# Side-chain changes in a minibinder against the bacterial toxin ParE3

Target, ParE3: MNKYSVLWTKTAEQDLGNIIDYIAQDSLERSLEILHTIRTSASALTSMPERGRIVPELKVHGISTYRELVISPWRMIYRTEGKYVMILTVIDGRRNLEDILLDRLLYSDK

Starting binder: MSKKEKIELFLAFLEKYLDLFKKYKANGGKNDPDSEEFYPFNPSQDSPEGLLQWYIDRLKRQGKYEEFAKKYLQ

Computed backbone of the complex, before any changes:
């Protein structure tokens, strides 16, 4: 039985926090429900990291090393390295991946 | 920028975490003392109380807890 350690990157934690901040403006209860759903979906990767689909935007460019879980409308992008699963970012799936990337490069916070 | 160029920059962003991860493993599964780059999953954080505490702790780190408490915890 394979067990993987799930790690959240600083970026993914910030992304999740920003999502929750936005929803909590209208409903704290709903924001916590969504937080629970996203974190529980990530915890499933401890036993089955191939569960997510290969990120389609990357797949069409021949890149199969990144996968995603879709928790509509959000996309949780991750990668497996050895016995670790790294949650790399959580993005709004209604936006183009390219546009999100451009925003991050223009307003990059290291 | 072309779509291909945007994808290559996104990959560069994602790949920085591979370098940070190599350091994390070399430290015995611990963050560098100067930088908290990784947050291990902890099942106890997924309870309703744990999730709220996680959010409150984040707000405190951002200096936004008092604003939140005024709105929701009075």
């Amino acid at each position: 039985m394979n067990k993987y350690s799930v790690l959240w990157t600083k970026t993914a934690e910030q992304d999740l926090g920003n999502i929750i901040d936005y929803i909590a403006q209208d409903s704290l209860e709903r924001s916590l429900e969504i937080l629970h759903t996203i974190r529980t979906s990530a915890s499933a990767l401890t036993s089955m990291p191939e569960r997510g689909r290969i990120v389609p935007e990357l797949k069409v460019h021949g890149i199969s090393t990144y996968r995603e879980l879709v928790i509509s409308p959000w996309r949780m992008i991750y990668r497996t390295e050895g016995k670790y699963v790294m949650i790399l970012t959580v993005i709004d799936g209604r936006r183009n991946l390219e546009d999100i990337l451009l925003d991050r490069l223009l307003y990059s916070d290291k | 920028m072309s779509k291909k160029e945007k994808i290559e920059l996104f990959l560069a962003f994602l790949e920085k975490y591979l370098d940070l991860f190599k350091k994390y493993k070399a430290n015995g599964g611990k963050n560098d003392p100067d930088s908290e780059e990784f947050y291990p999953f902890n099942p106890s954080q997924d309870s309703p109380e744990g999730l709220l505490q996680w959010y409150i702790d984040r707000l405190k780190r951002q200096g936004k807890y008092e604003e939140f408490a005024k709105k929701y915890l009075q």

None of these binders was made or tested; all structures and binding outcomes were computed predictions.

## 1. L9K

Computationally, the binder carrying L9K bound comparably to the template, meaning the best design so far, here the starting sequence. Leu9, in binder helix 1, lay against target Leu101 and Leu105, whereas lysine kept only Leu105. The hydrocarbon stem of lysine may have partly stood in for leucine. The mutation was not kept.

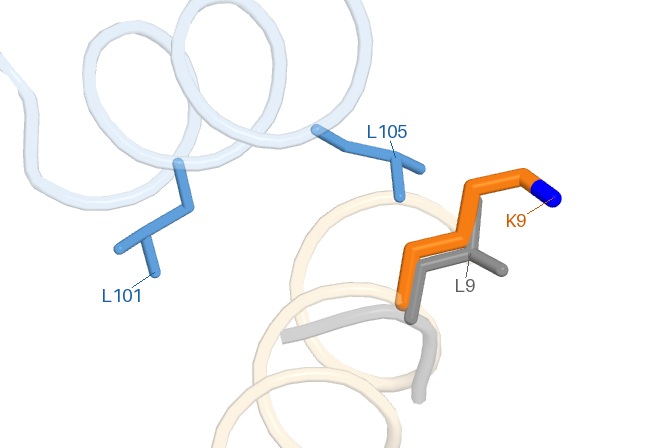
L9K beside target Leu101 and Leu105, with the old side chain gray, the new one orange and target residues blue. Dashes in these pictures mark polar contacts in a single prediction; only those that persist from model to model count as bonds in the text.

## 2. R58Y

Predicted affinity after R58Y stood above that of the template. In binder helix 2, Arg58 had rested on target Gly17, hydrogen-bonded to Asn18 and formed a salt bridge with Asp21. Tyrosine covered both Gly17 and Asp21 and hydrogen-bonded to target Gln14, Asn18 and Asp21. Binder Tyr55 also gained contact with target Ala24 and Leu28, and binder Gln62 bonded to target Gln14.

Glycine leaves a shallow spot on a helix, and a flat ring with a polar tip plausibly suited this one. R58Y entered the template.

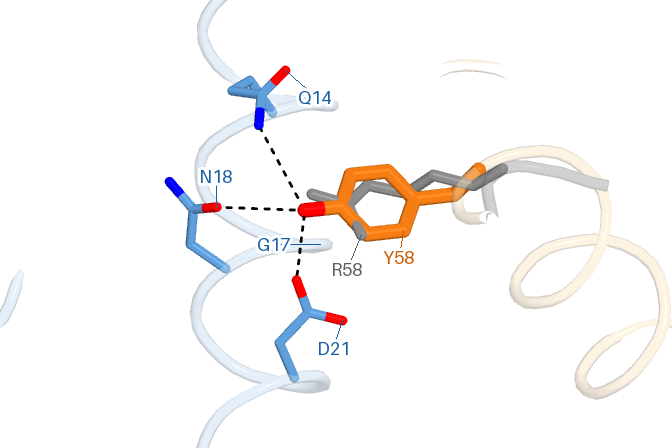
R58Y with target Gln14, Gly17, Asn18 and Asp21.

## 3. F38V

Modeling suggested that, upon F38V, the binder lost a great deal of affinity. Phe38 sat on the binder's strand, which paired with a target strand, and its ring lay across target Leu7, Thr9 and Met86. Valine only grazed target Leu7, Trp8 and Thr9. Target Thr11 also lost its contact with binder Phe13 and its backbone hydrogen bond with binder Tyr17. Although valine generally suits strands, it was probably too short to cover this surface. Phe38 stayed.

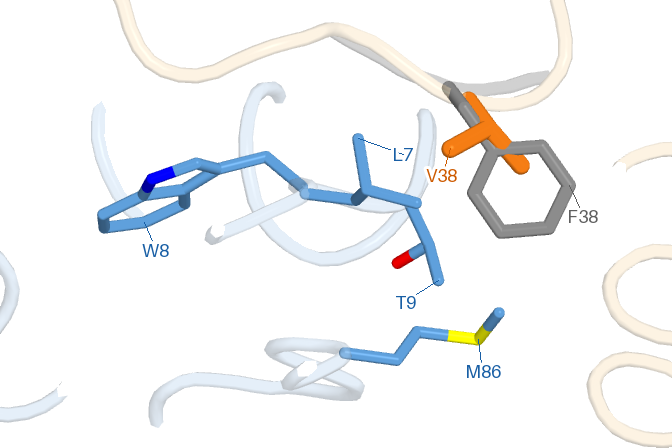
F38V with target Leu7, Trp8, Thr9 and Met86.

## 4. F21M

For F21M, the affinity prediction was essentially unaltered. Phe21, in binder helix 1, touched target Leu7, Glu81, Tyr84 and Met86, and methionine preserved all but Leu7. Elsewhere, some packing was gained and some lost. A flexible hydrophobic chain apparently served as well as the ring, but the template was left unchanged.

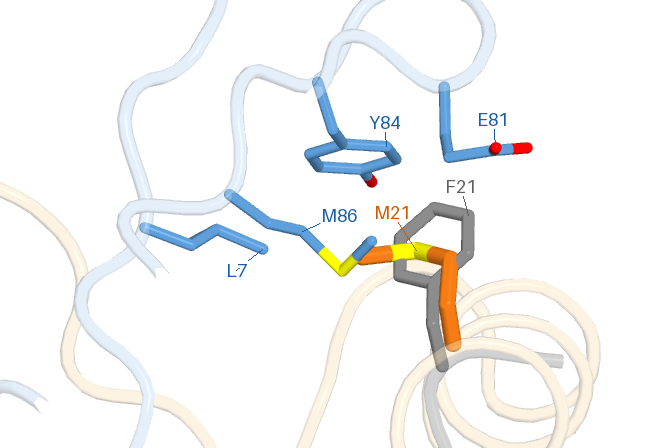
F21M among target Leu7, Glu81, Tyr84 and Met86.

## 5. F13Y

Set side by side, the F13Y variant and the template were predicted to bind about equally. Phe13, in binder helix 1, contacted target Thr11, Leu101 and Leu105. Tyrosine hydrogen-bonded to Thr11 but packed only against Leu105, so the polar gain may have been offset by reduced packing. The template kept Phe13.

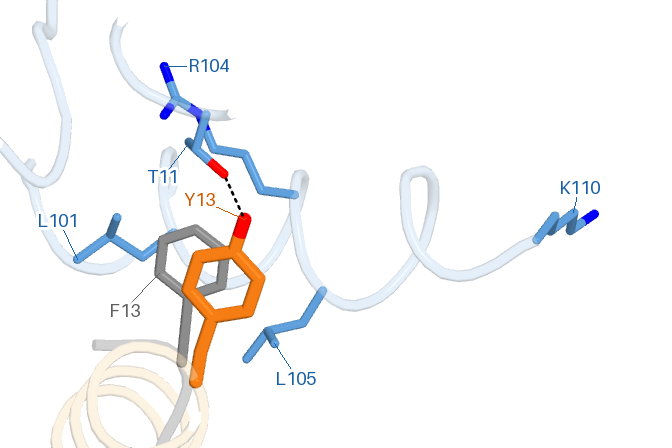
F13Y near target Thr11, Leu101 and Leu105.

## 6. Y17Q

In the calculations, the binder carrying Y17Q bound about as well as the template. Tyr17, in binder helix 1, lay against target Thr9, Thr11 and Leu88, with hydrogen bonds to the side chain and backbone of Thr11. Glutamine retained only Leu88, and binder Leu11 and Phe38 each lost some packing. The contacts did not explain why these losses cost so little. Y17Q was not carried forward.

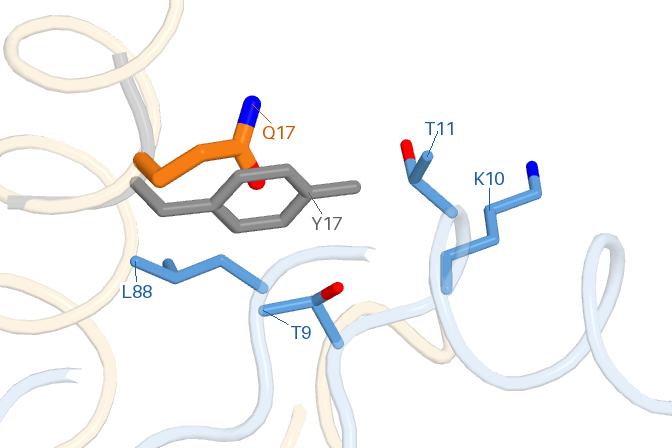
Y17Q with target Thr9, Lys10, Thr11 and Leu88.

## 7. K64R

After K64R, computed affinity exceeded that of the template. At this position in binder helix 3, both lysine and arginine formed a salt bridge with target Asp21. Binder Phe41 gained contact with target Arg39, while binder Gln62 and Lys71 lost hydrogen bonds. Arginine's broad, planar charged group may have met the carboxylate with better geometry, though the contacts gave no clear reason. K64R joined R58Y in the template.

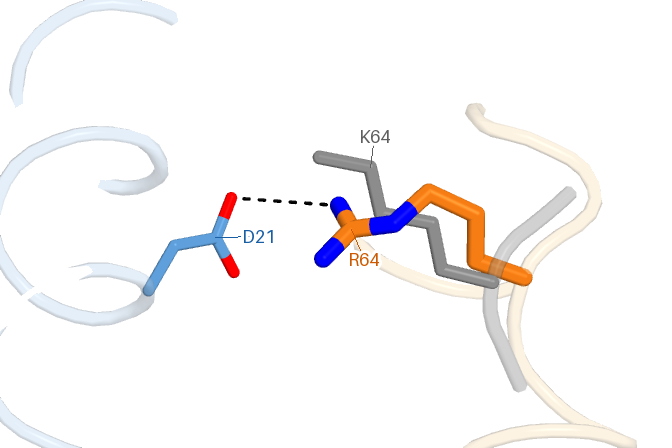
K64R beside target Asp21.

## 8. L52E

Modeling indicated that L52E cost the binder affinity. Leu52, in binder helix 2, sat against target Leu32, which glutamate scarcely reached. Among other shifts in both directions, binder Tyr72 lost contact with target Leu28. A carboxylate is costly to withdraw from water and was probably a poor partner for this nonpolar patch. Leu52 was retained.

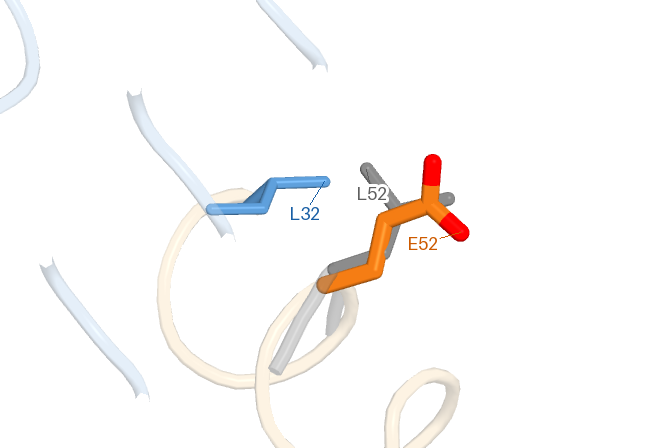
L52E beside target Leu32.

## 9. L51Q

The prediction for L51Q was affinity little changed. Leu51, in binder helix 2, contacted target Leu35 and His36. Glutamine held both and added a hydrogen bond to target Arg39, while binder Asp46 gained bonds to target His36 and Thr40. Unlike glutamate at the neighboring position, this neutral polar residue preserved the local packing, which may be why it was tolerated. It was not adopted.

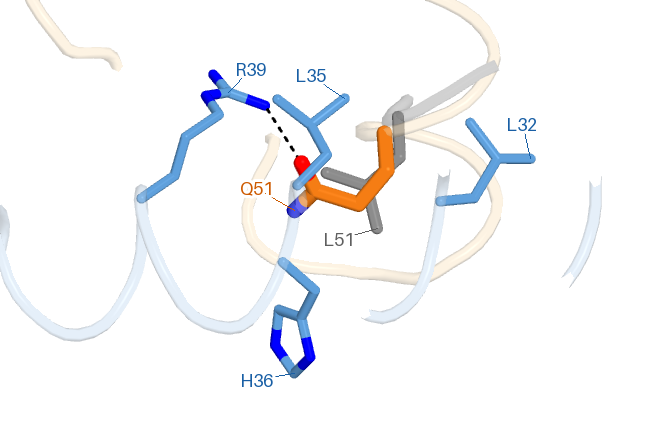
L51Q with target Leu32, Leu35, His36 and Arg39.

## 10. F41V

Compared with the template, the F41V variant was expected to bind much the same. Phe41, in the loop after the binder's strand, made a backbone hydrogen bond with target Val6 and touched Val6, Arg39 and Ser43. Valine gave up only Arg39, suggesting that a ring was dispensable while the backbone pairing and nearby packing survived. The template did not change.

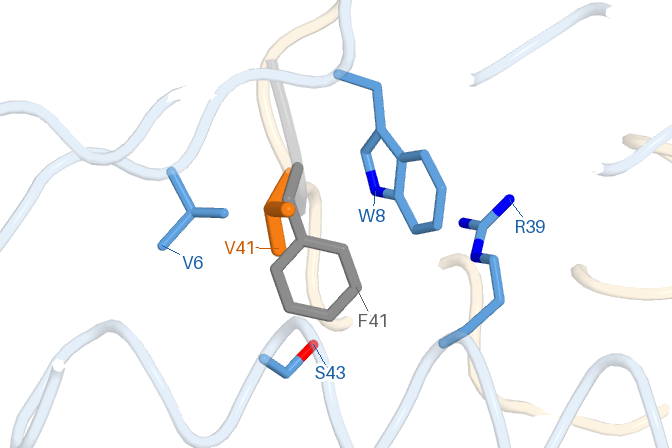
F41V near target Val6, Trp8, Arg39 and Ser43.

## 11. F41M+Q45Y

Computationally, the binder carrying F41M+Q45Y bound more favorably than the template. Both mutations lay in the loop following the binder's strand. Met41 kept the contacts of phenylalanine and added target Ala42. Gln45 had no stable partner in this template, whereas Tyr45 leaned on target Arg39. Binder Asn42 also gained a backbone hydrogen bond to that arginine.

Methionine can adapt to uneven surfaces, and aromatic rings often pair well with arginine. Either could have helped, but neither mutation was tried alone. Both entered the template.

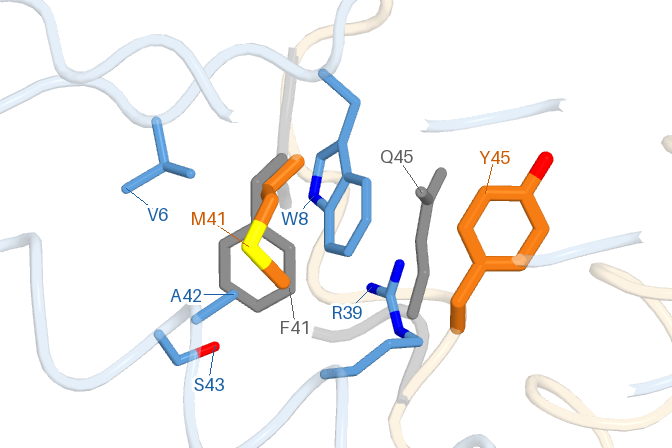
F41M+Q45Y with target Val6, Arg39, Ala42 and Ser43.

## 12. F10Y+P40F

Predicted affinity after F10Y+P40F fell far below that of the template. In binder helix 1, Tyr10 touched target Leu58 and Leu101, as phenylalanine had. On the binder's strand, Phe40 touched target Leu7, as proline had. Only the contact between binder Phe13 and target Thr11 disappeared, too little to explain the drop.

Burying an unpaired hydroxyl, or replacing rigid proline with a bulky residue, might have been responsible, but the effects could not be separated. Neither mutation was kept.

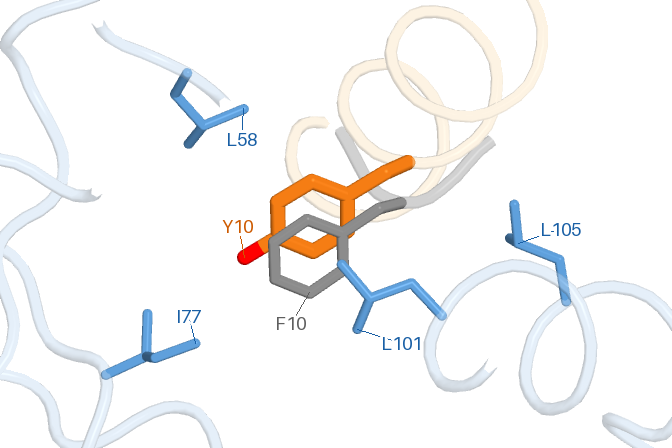
F10Y among target Leu58, Ile77, Leu101 and Leu105.

## 13. W54V

According to the modeling, the binder lost affinity sharply upon W54V. Trp54, in binder helix 2, spread over target Glu13, Leu16, Gly17 and Leu35 and hydrogen-bonded to Glu13. Valine reached only Leu35, and binder Tyr58 lost its bond to target Asn18. Tryptophan combines a broad nonpolar face with a hydrogen-bond donor, and losing both probably left the site underfilled. Trp54 stayed.

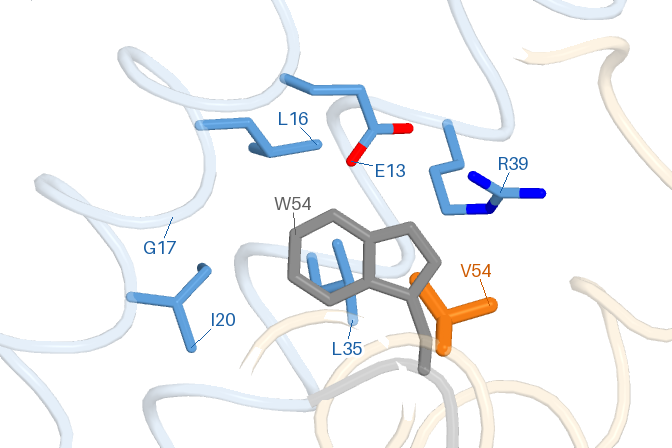
W54V with target Glu13, Leu16, Gly17 and Leu35.

## 14. L11V

For L11V, the affinity prediction improved. Leu11, in binder helix 1, contacted target Leu58, Ile63 and Tyr66, and valine kept Leu58 and Ile63. Binder Lys6 gained contact with target Leu102, while binder Leu51 lost target Leu32. The shorter side chain may have let the helix settle more comfortably, although the contacts alone did not account for the gain. L11V was added to the template.

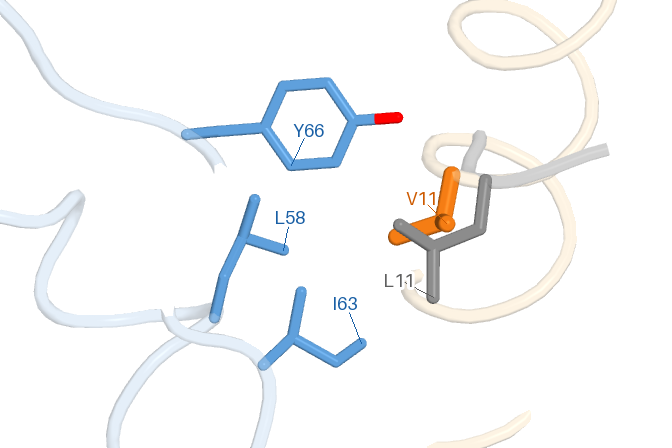
L11V beside target Leu58, Ile63 and Tyr66.

## 15. F38Y

Against the template, the F38Y variant was predicted to bind more weakly. On the binder's strand, tyrosine covered target Leu7, Thr9 and Met86 just as phenylalanine had, while binder Phe13 lost contact with target Leu101. The hydroxyl gained no hydrogen bond to the target and may have been costly to accommodate. Together with F38V, this suggested a site suited to a large, wholly nonpolar side chain. Phe38 remained.

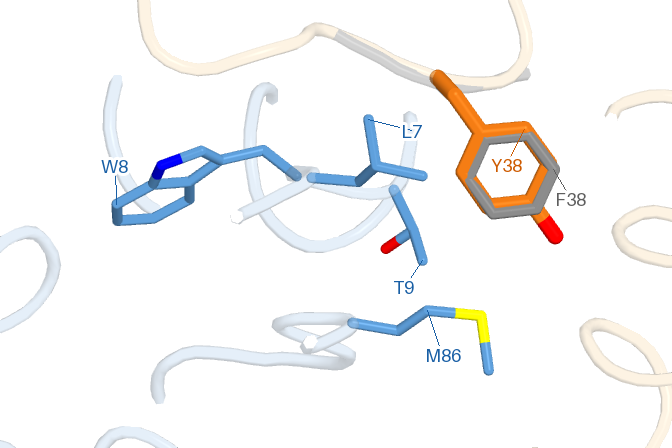
F38Y with target Leu7, Trp8, Thr9 and Met86.

## 16. L14K

In the calculations, the binder carrying L14K bound less favorably than the template. Leu14, in binder helix 1, rested on target Tyr66. Lysine kept that contact but brought a positive charge close to target Arg79, and contacts shifted near the start of the binder helix. Repulsion was a likely cause, since lysine had been tolerated at binder position 9, where no such pairing appeared. L14K was dropped.

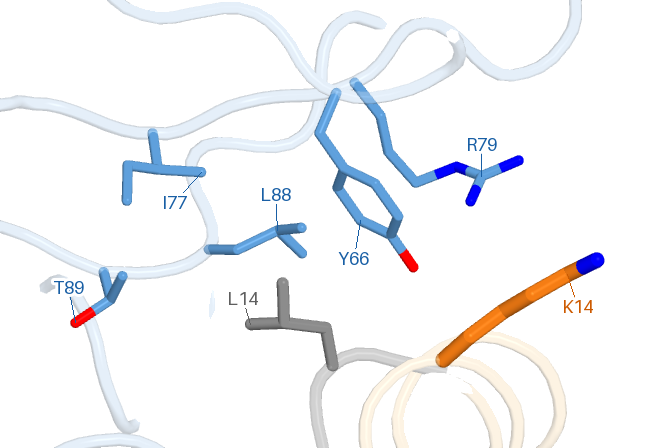
L14K near target Tyr66, Arg79 and Leu88.

## The resulting design

The best design overall carried L11V+F41M+Q45Y+R58Y+K64R. It was predicted to bind far better than the starting binder, and its interface was modeled with confidence.

Final sequence: MSKKEKIELFVAFLEKYLDLFKKYKANGGKNDPDSEEFYPMNPSYDSPEGLLQWYIDYLKRQGRYEEFAKKYLQ

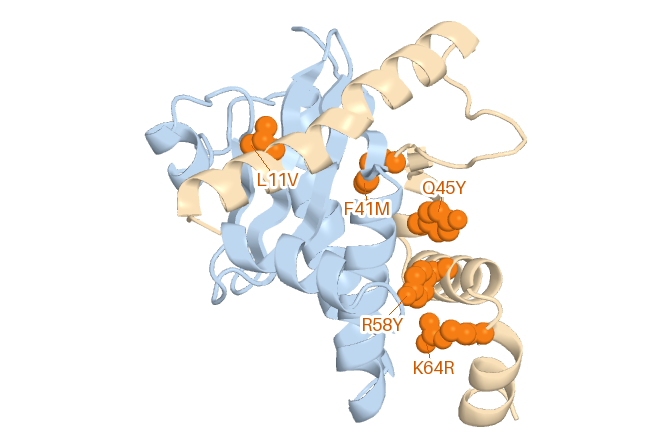
The final complex, with ParE3 pale blue, the binder pale orange and side chains differing from the start as orange spheres.

## What ParE3 wanted from a binder

The predictions favored a binder that paired a short strand with the target's and laid helices on the surfaces to either side. The clearest side-chain anchors were binder Phe38, a nonpolar ring over target Leu7, Thr9 and Met86, and binder Trp54, a broad ring that also bonded to target Glu13.

Around target Gly17 and Asp21, they favored tyrosine at binder position 58 and arginine at 64. In the binder's loop, Met41 and Tyr45 were preferred as a pair around target Arg39. Aliphatic residues did best at binder positions 11, 14 and 52, with valine at 11 and leucine at the other two. Binder positions 9, 13, 17, 21 and 51 each tolerated the one substitution tried.

The predictions disfavored shrinking either aromatic anchor to valine, adding a hydroxyl at binder position 38, and combining F10Y with P40F. They also argued against replacing a packed leucine with a negative charge facing target Leu32, or with a positive charge beside target Arg79.